# Designing a minibinder for an Enterococcus N-acetyltransferase

This site on an Enterococcus N-acetyltransferase poses a mixed chemical problem: lysine and arginine side chains, a nonpolar patch and polar loops all lie close together. A 65-residue minibinder meets them with two helices and the loop between.

Target sequence: MLTHYRKENRKIAMGLLSFHKKLADKENRLKEIDTYETEEKYEIFFFTPEGSTNIQGIIGVYWGDEEELVIHDVALNPSYRGEKMGFLMLDELEQKYPEKKIRATEITEPYFTKWLNEKKKKE

Starting binder: MPKTYAEKIEDLLDDIDELLAFIAVNPDDPKSVASGVKGILKRMKRIRKLARKLERGEGGGDVEN

In silico complex, binder last:
Amino acid sequence: MLTHYRKENRKIAMGLLSFHKKLADKENRLKEIDTYETEEKYEIFFFTPEGSTNIQGIIGVYWGDEEELVIHDVALNPSYRGEKMGFLMLDELEQKYPEKKIRATEITEPYFTKWLNEKKKKE
Amino acid sequence: MPKTYAEKIEDLLDDIDELLAFIAVNPDDPKSVASGVKGILKRMKRIRKLARKLERGEGGGDVEN
């Protein structure tokens, strides 16, 4: 389940973002969260896996053109890496916005490609 | 301007507070607690190193460089 970020949950979001390799640096992490709070085209969500009340991930998106949704940040609890948790999060994003074409940045592209390959195996 | 050792310590304490908030929202998940605790211990180690530098005067007047 994806839930919208609220400013009241800033500390939780900062904790999750700190697990992201490129956001371990405090200055970069502050800049990133401030972008999600102030820029209308940037949005961030918490991810709670099905059957759980625990927040295990965060996904940040950029609202591109009318039909485009860009995966900007993906951060997961590192204890769940390799358990396809990120693919479930992307599946939830796709289900939430079925009218959008999901794209990636240069940074998120490797993860996005793995997700597309995993989806192809299920066909 | 580069951060002083004291400013770096304050940033690391903020990181610890944030990781504690992550643990607090996931209290019944041992993996979340383990991830959070590991991150906290890493920051504590860095704080101790910076505190030793301050004690020896290495950041000098000494950390405003």

All structures and binding effects here are computed rather than measured, reflecting how a model judges each interface.

Initially, the binder's first helix runs past target Lys26, Arg29, Lys11 and Phe19. Its loop meets target Asn54 to Gln56, and its second helix lies against target Asn77 to Tyr80. Edits always concern the binder, and each mutant is compared with the parent sequence, meaning the best design so far.

## The two helices

Problem: Identify the impact of p.Gly39Tyr with p.Leu41Arg on binding strength.

Solution: Predicted binding strength increases. Neither original residue, both in the second helix, keeps contact with the target. The new Tyr39 rests against target Phe19 and Pro78, whose rings suit an aromatic partner, while Arg41 makes no lasting contact. Tyrosine is the more obvious explanation, but the edits are not tested separately. Both enter the parent sequence.

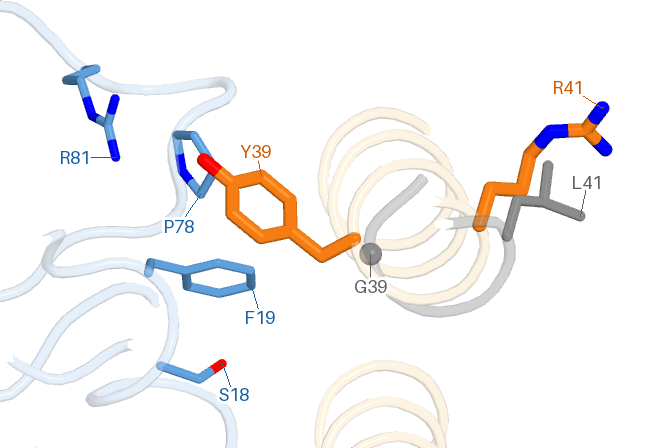
The p.Gly39Tyr and p.Leu41Arg edits with target Phe19 and Pro78, showing old side chains in gray, new ones in orange and target residues in blue. Dashes in these pictures mark polar contacts in a single prediction; the text goes by what most predictions agree on, which may be fewer bonds.

Problem: Should you expect p.Glu18Asp to boost binding?

Solution: No, expect a steep decline. In the first helix, binder Glu18 lies against target Lys11 and Met14 and forms salt bridges with target Lys26 and Arg29. The mutant cannot be placed reliably on the target. Aspartate keeps the charge but is one methylene shorter, suggesting that reach matters.

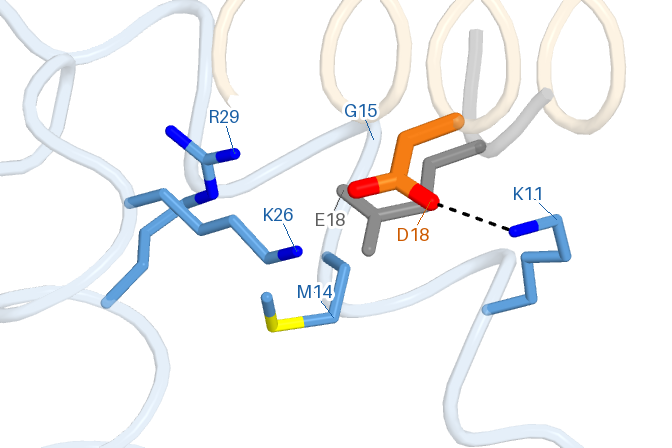
The p.Glu18Asp edit with target Lys11, Met14, Lys26 and Arg29.

Problem: Say whether p.Glu18Asp with p.Tyr39Lys raises binding.

Solution: It doesn't; predicted binding falls sharply, with no dependable bound arrangement. Lysine replaces the ring that covers target Phe19 and Pro78 with a flexible, charged chain. Shortening binder Glu18 is already very costly alone, so lysine's own effect is unknown.

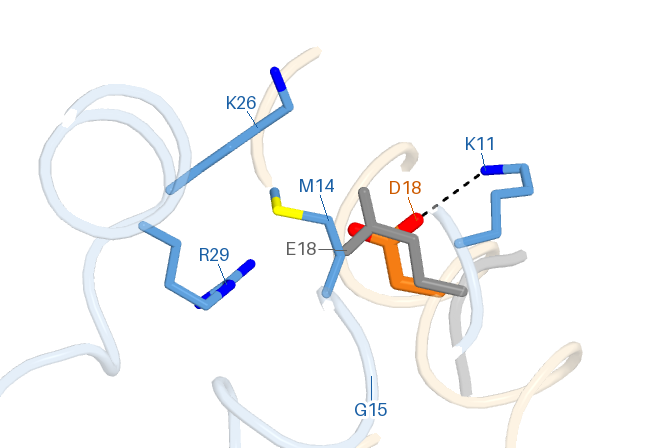
The p.Glu18Asp edit of this pair, with target Met14, Lys26 and Arg29.

## The connecting loop and the interface edge

Problem: Does p.Asp28Asn weaken binding?

Solution: No, modelled binding looks unaffected. Acid and amide alike only graze target Asn54 from the binder's loop, so the negative charge seems dispensable. Elsewhere, binder Lys31 gains a salt bridge to target Glu83, and binder Asp11 loses contact with target Lys26. The parent sequence keeps Asp28.

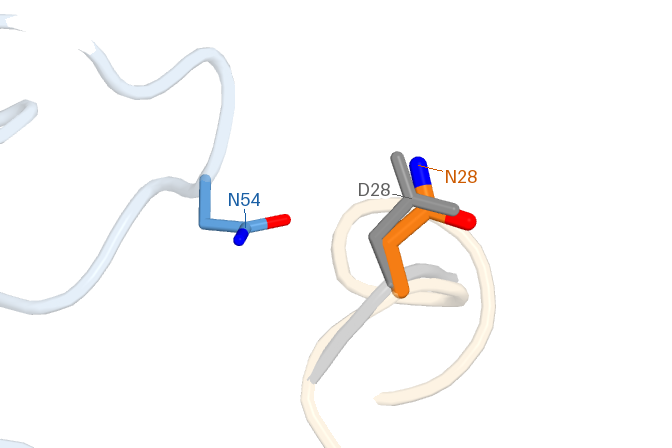
The p.Asp28Asn edit with target Asn54.

Problem: Would p.Asp28Arg with p.Arg43Glu strengthen the binder's grip?

Solution: No, the predicted grip is far weaker. Binder Arg43, in the second helix, sits near target Arg29, so reversing its charge might seem helpful. Yet no convincing complex emerges. The parent sequence's contacts do not explain this, and either edit or both could be responsible.

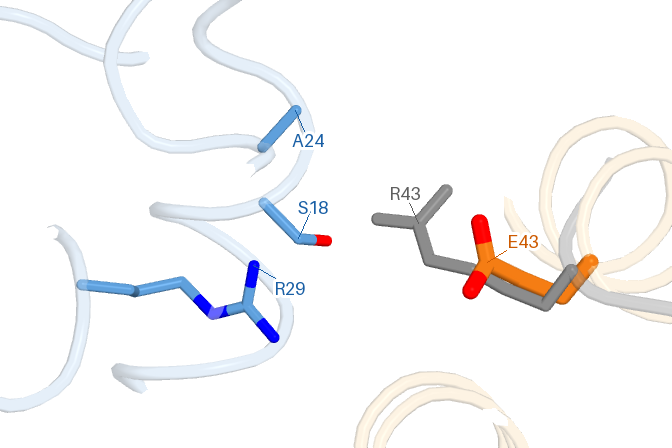
The p.Arg43Glu edit with target Ser18, Ala24 and Arg29.

## The nonpolar patch and its neighboring loop

Problem: Identify the impact of p.Asp17Glu with p.Phe22Ile, both in the first helix.

Solution: Computed binding strength decreases, and the binder's placement becomes uncertain. In the parent sequence, Asp17 pairs with target Lys11, and Phe22 nestles against target Leu16, Phe19 and Asn77. Branched isoleucine may fill that space less well than a ring, although the longer acid could also contribute.

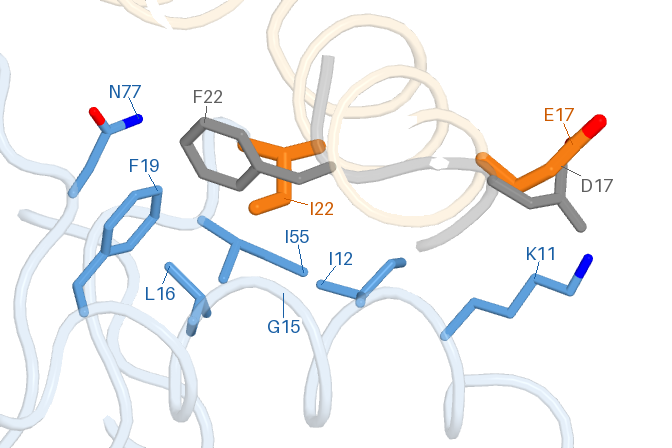
The p.Phe22Ile and p.Asp17Glu edits with target Lys11, Leu16, Phe19 and Asn77.

Problem: Should you expect p.Ser35Gly to boost binding?

Solution: No, expect a large drop. Binder Ser35 hydrogen-bonds to target Asn77 and Ser79 and touches target Pro78. Glycine removes the hydroxyl and can also loosen the second helix. Either effect could explain why the mutant finds no well-defined position.

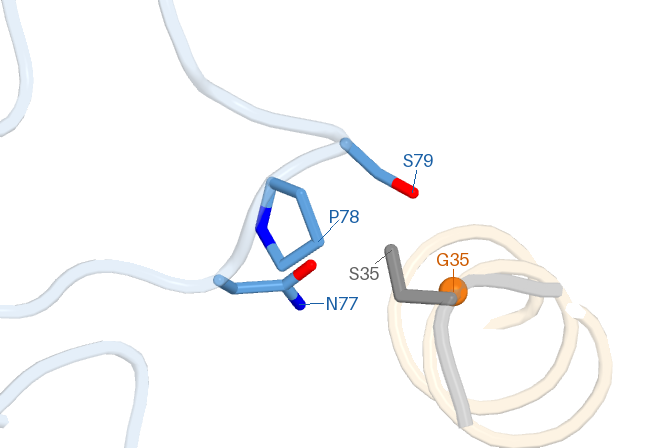
The p.Ser35Gly edit with target Asn77, Pro78 and Ser79.

## The basic patch

Problem: Say whether p.Asp15Ser with p.Lys38Arg raises binding.

Solution: It does, according to the prediction. Binder Asp15, in the first helix, bridges to target Lys26 and Arg29, whereas serine only brushes target Ser18 and Arg29. Target Lys26 now pairs with binder Asp14 and no longer with binder Glu18. In the second helix, Arg38 skims target Pro78 and Ser79, where lysine makes no regular contact. Binder Lys31 also pairs with target Glu83, and binder Arg43 is no longer close to target Arg29. This redistribution of charge contacts may explain the gain, though neither edit is isolated. Both are carried forward.

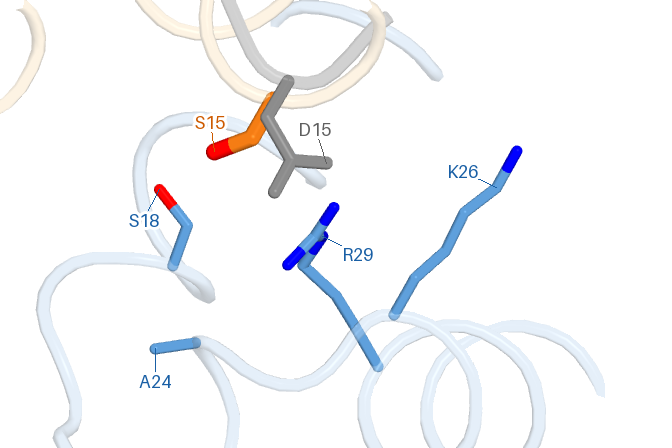
The p.Asp15Ser edit with target Ser18, Lys26 and Arg29.

Problem: Does p.Ser15Tyr weaken binding?

Solution: Yes, predicted binding is much weaker. Binder Ser15 sits lightly beside target Ser18 and Arg29, and with tyrosine there is no trustworthy bound structure. A position that accepts serine and aspartate may lack room for a ring.

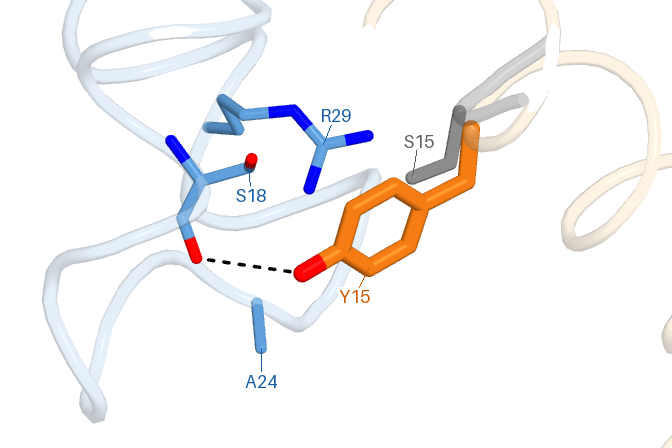
The p.Ser15Tyr edit with target Ser18, Ala24 and Arg29.

## The connecting loop and its flanking helices

Problem: Would p.Asn26His strengthen the binder's grip?

Solution: No, it greatly weakens the modelled grip. Asn26, in the binder's loop, leans on target Asn54 and hydrogen-bonds to the backbone of target Ile55. Histidine can form hydrogen bonds too, but its larger ring probably cannot match the amide's geometry. The mutant's placement is too uncertain to confirm this.

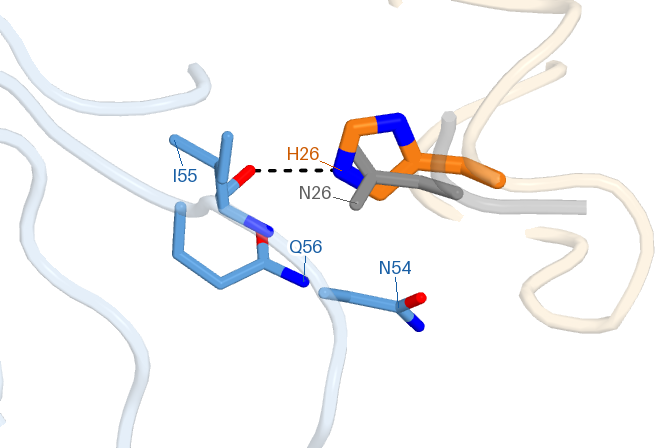
The p.Asn26His edit with target Asn54, Ile55 and Gln56.

Problem: Identify the impact of p.Ser15Trp with p.Tyr39Met.

Solution: Predicted binding strength decreases greatly, leaving no clear docking position. Tryptophan brings bulk to the spot beside target Ser18 and Arg29, while methionine removes the aromatic partner of target Phe19 and Pro78. Crowding would agree with the p.Ser15Tyr result, but the two effects cannot be separated.

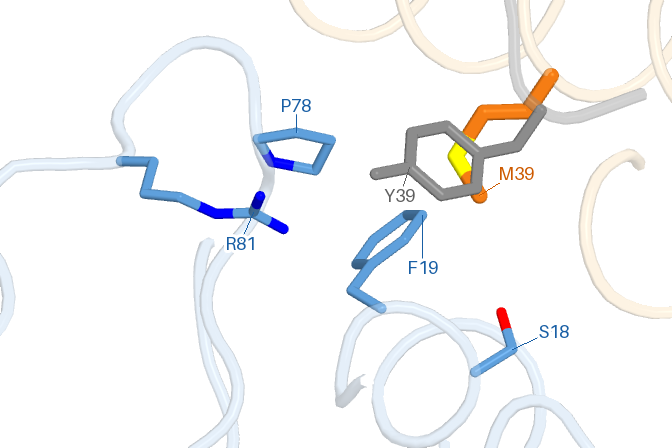
The p.Tyr39Met edit with target Phe19 and Pro78.

Problem: Should you expect p.Glu18Asp with p.Arg41Lys to boost binding?

Solution: No, expect a severe decline, with no reliable complex. Binder Arg41 has no persistent target contact, and lysine preserves its charge. Binder Glu18, by contrast, touches target Met14 and pairs with target Arg29. Given its earlier effect alone, the shorter acid is the likelier cause.

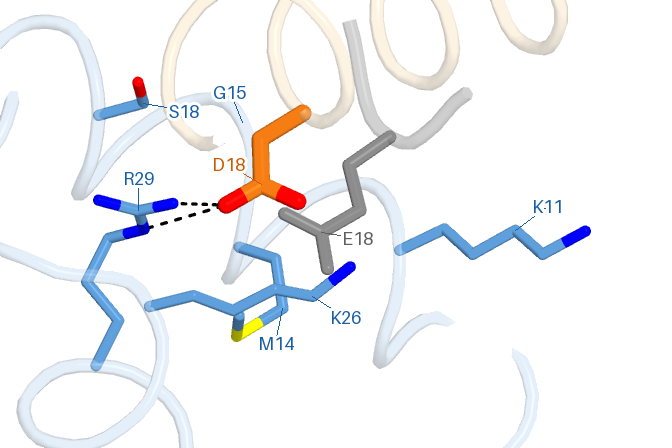
The p.Glu18Asp edit with target Met14, Ser18 and Arg29.

## The binding face of the first helix

Problem: Say whether p.Phe22Trp raises binding.

Solution: It does; computed binding improves. Binder Trp22 retains phenylalanine's contacts with target Leu16, Phe19 and Asn77, reaches target Ile12, and hydrogen-bonds to the backbone of target Ile55. The indole's broader surface and NH donor plausibly suit this nonpolar patch with its polar border. Some contacts elsewhere disappear, including the packing of binder Asp29 against target Tyr80. Trp22 joins the parent sequence.

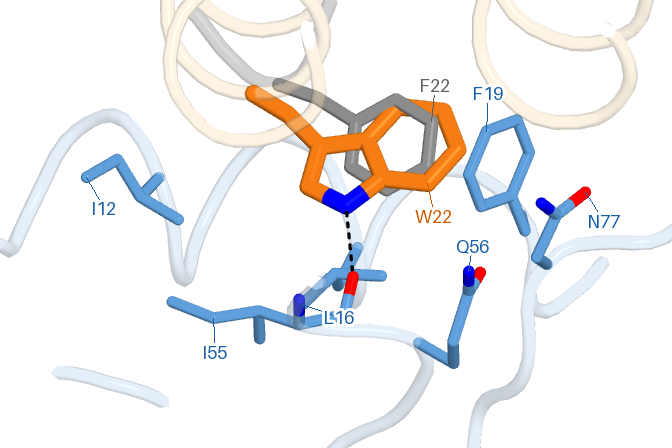
The p.Phe22Trp edit with target Ile12, Leu16, Phe19, Ile55 and Asn77.

Problem: Does p.Glu18Phe with p.Ala21Ser weaken binding?

Solution: Yes, predicted binding drops heavily, and the complex is poorly defined. Phenylalanine cannot reproduce binder Glu18's salt bridge to target Arg29. Serine is more polar and less helix-friendly than binder Ala21, which rests on target Lys11. Either change may contribute.

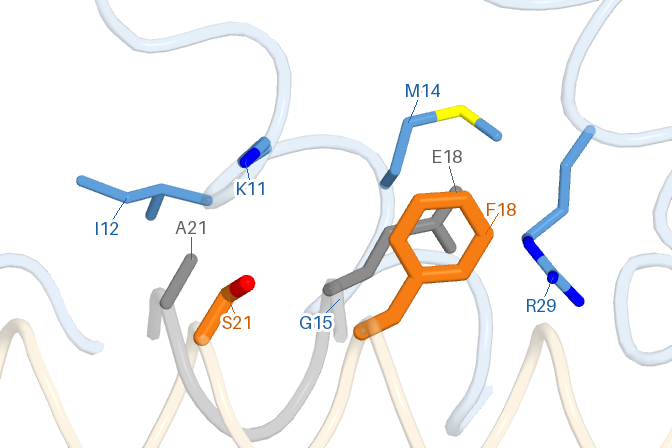
The p.Glu18Phe and p.Ala21Ser edits with target Lys11, Met14 and Arg29.

Problem: Would p.Glu18Asp strengthen the grip now that the binder carries Trp22?

Solution: No, the computed grip is again far weaker, with no settled placement. Tryptophan apparently cannot compensate for shortening the side chain that reaches target Met14 and Arg29.

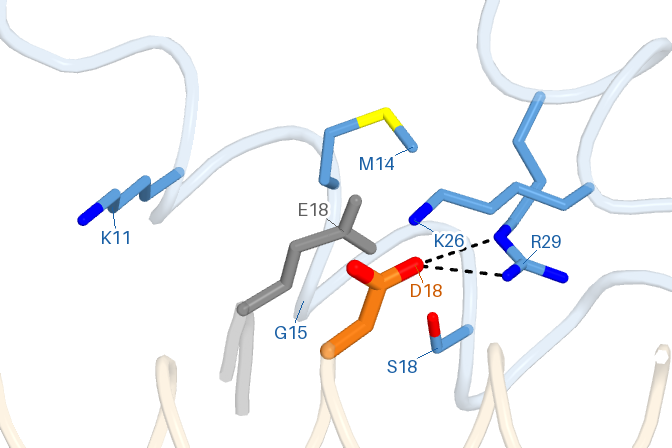
The p.Glu18Asp edit with target Lys11, Met14 and Arg29.

Problem: Identify the impact of p.Ser15Asp with p.Glu18Tyr.

Solution: Predicted binding strength is essentially unaffected. Binder Tyr18 lies against target Lys11 and Met14, while binder Asp15 takes over Glu18's salt bridge to target Arg29. Binder Asp11 also pairs with target Lys26. The edits appear to divide glutamate's packing and charge roles between them, which may be why this mutant fares better than the Phe18 mutant, with no acid at position 15. Neither edit is carried forward.

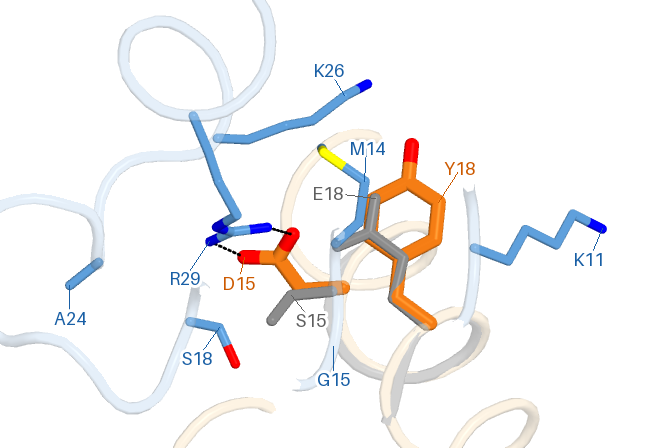
The p.Glu18Tyr and p.Ser15Asp edits with target Lys11, Met14, Lys26 and Arg29.

## The edge of the second helix

Problem: Should you expect p.Arg43Gly to boost binding?

Solution: No, expect little or no change. Binder Arg43 only grazes target Ser18 and Ala24, and glycine makes no sustained contact, so the side chain seems to add little. Elsewhere, binder Ser15 gains a hydrogen bond to target Arg29, and binder Asp17 loses its packing against target Lys11. The parent sequence stays as it is.

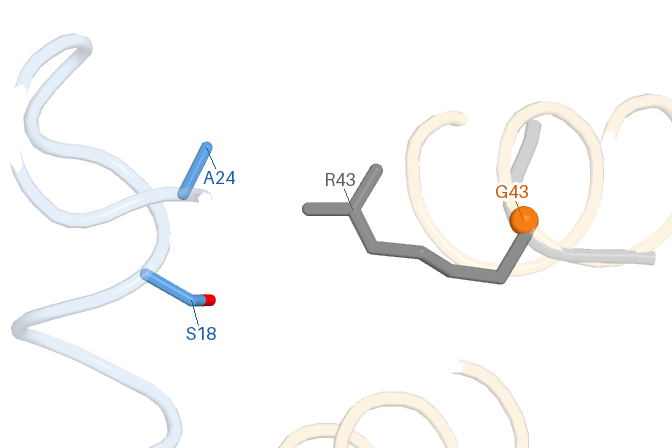
The p.Arg43Gly edit with target Ser18 and Ala24.

## The whole interface

The best design carries p.Asp15Ser, p.Phe22Trp, p.Lys38Arg, p.Gly39Tyr and p.Leu41Arg. It is predicted to bind far better than the starting binder, and its interface is modelled with confidence.

Final binder: MPKTYAEKIEDLLDSIDELLAWIAVNPDDPKSVASGVRYIRKRMKRIRKLARKLERGEGGGDVEN

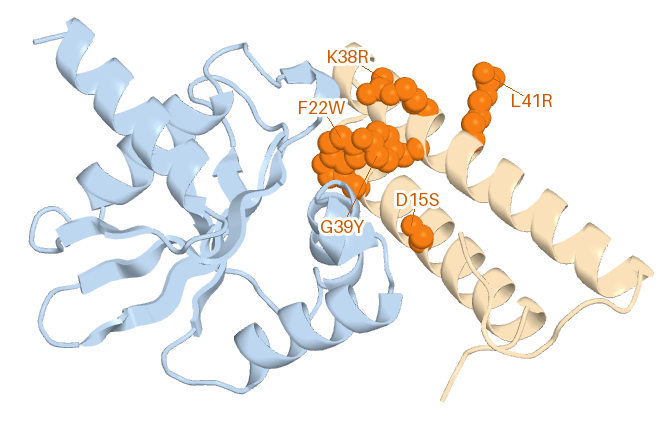
The final complex, with the target in pale blue, the binder in pale orange and side chains that differ from the start as orange spheres.

The predictions favor aromatic side chains around target Phe19. The clearest case is tryptophan at binder position 22, which combines packing with a hydrogen bond to the target's backbone. Binder Tyr39 covers target Phe19 and Pro78, though its support comes only from paired edits. Against the target's loops, the predictions favor compact polar residues, namely binder Asn26 and Ser35.

Along the basic patch, binder Asp14 and Asp17 pair with target Lys26 and Lys11. Binder position 18 appears to need enough length to reach target Met14, together with an acid for target Arg29. Glutamate supplies both, and binder Tyr18 with Asp15 does about as well.

In the binder, the predictions argue against aspartate at 18, large rings at 15, histidine at 26 and glycine at 35. Positions 28 and 43 tolerate asparagine and glycine respectively, but reversing both charges together is strongly disfavored.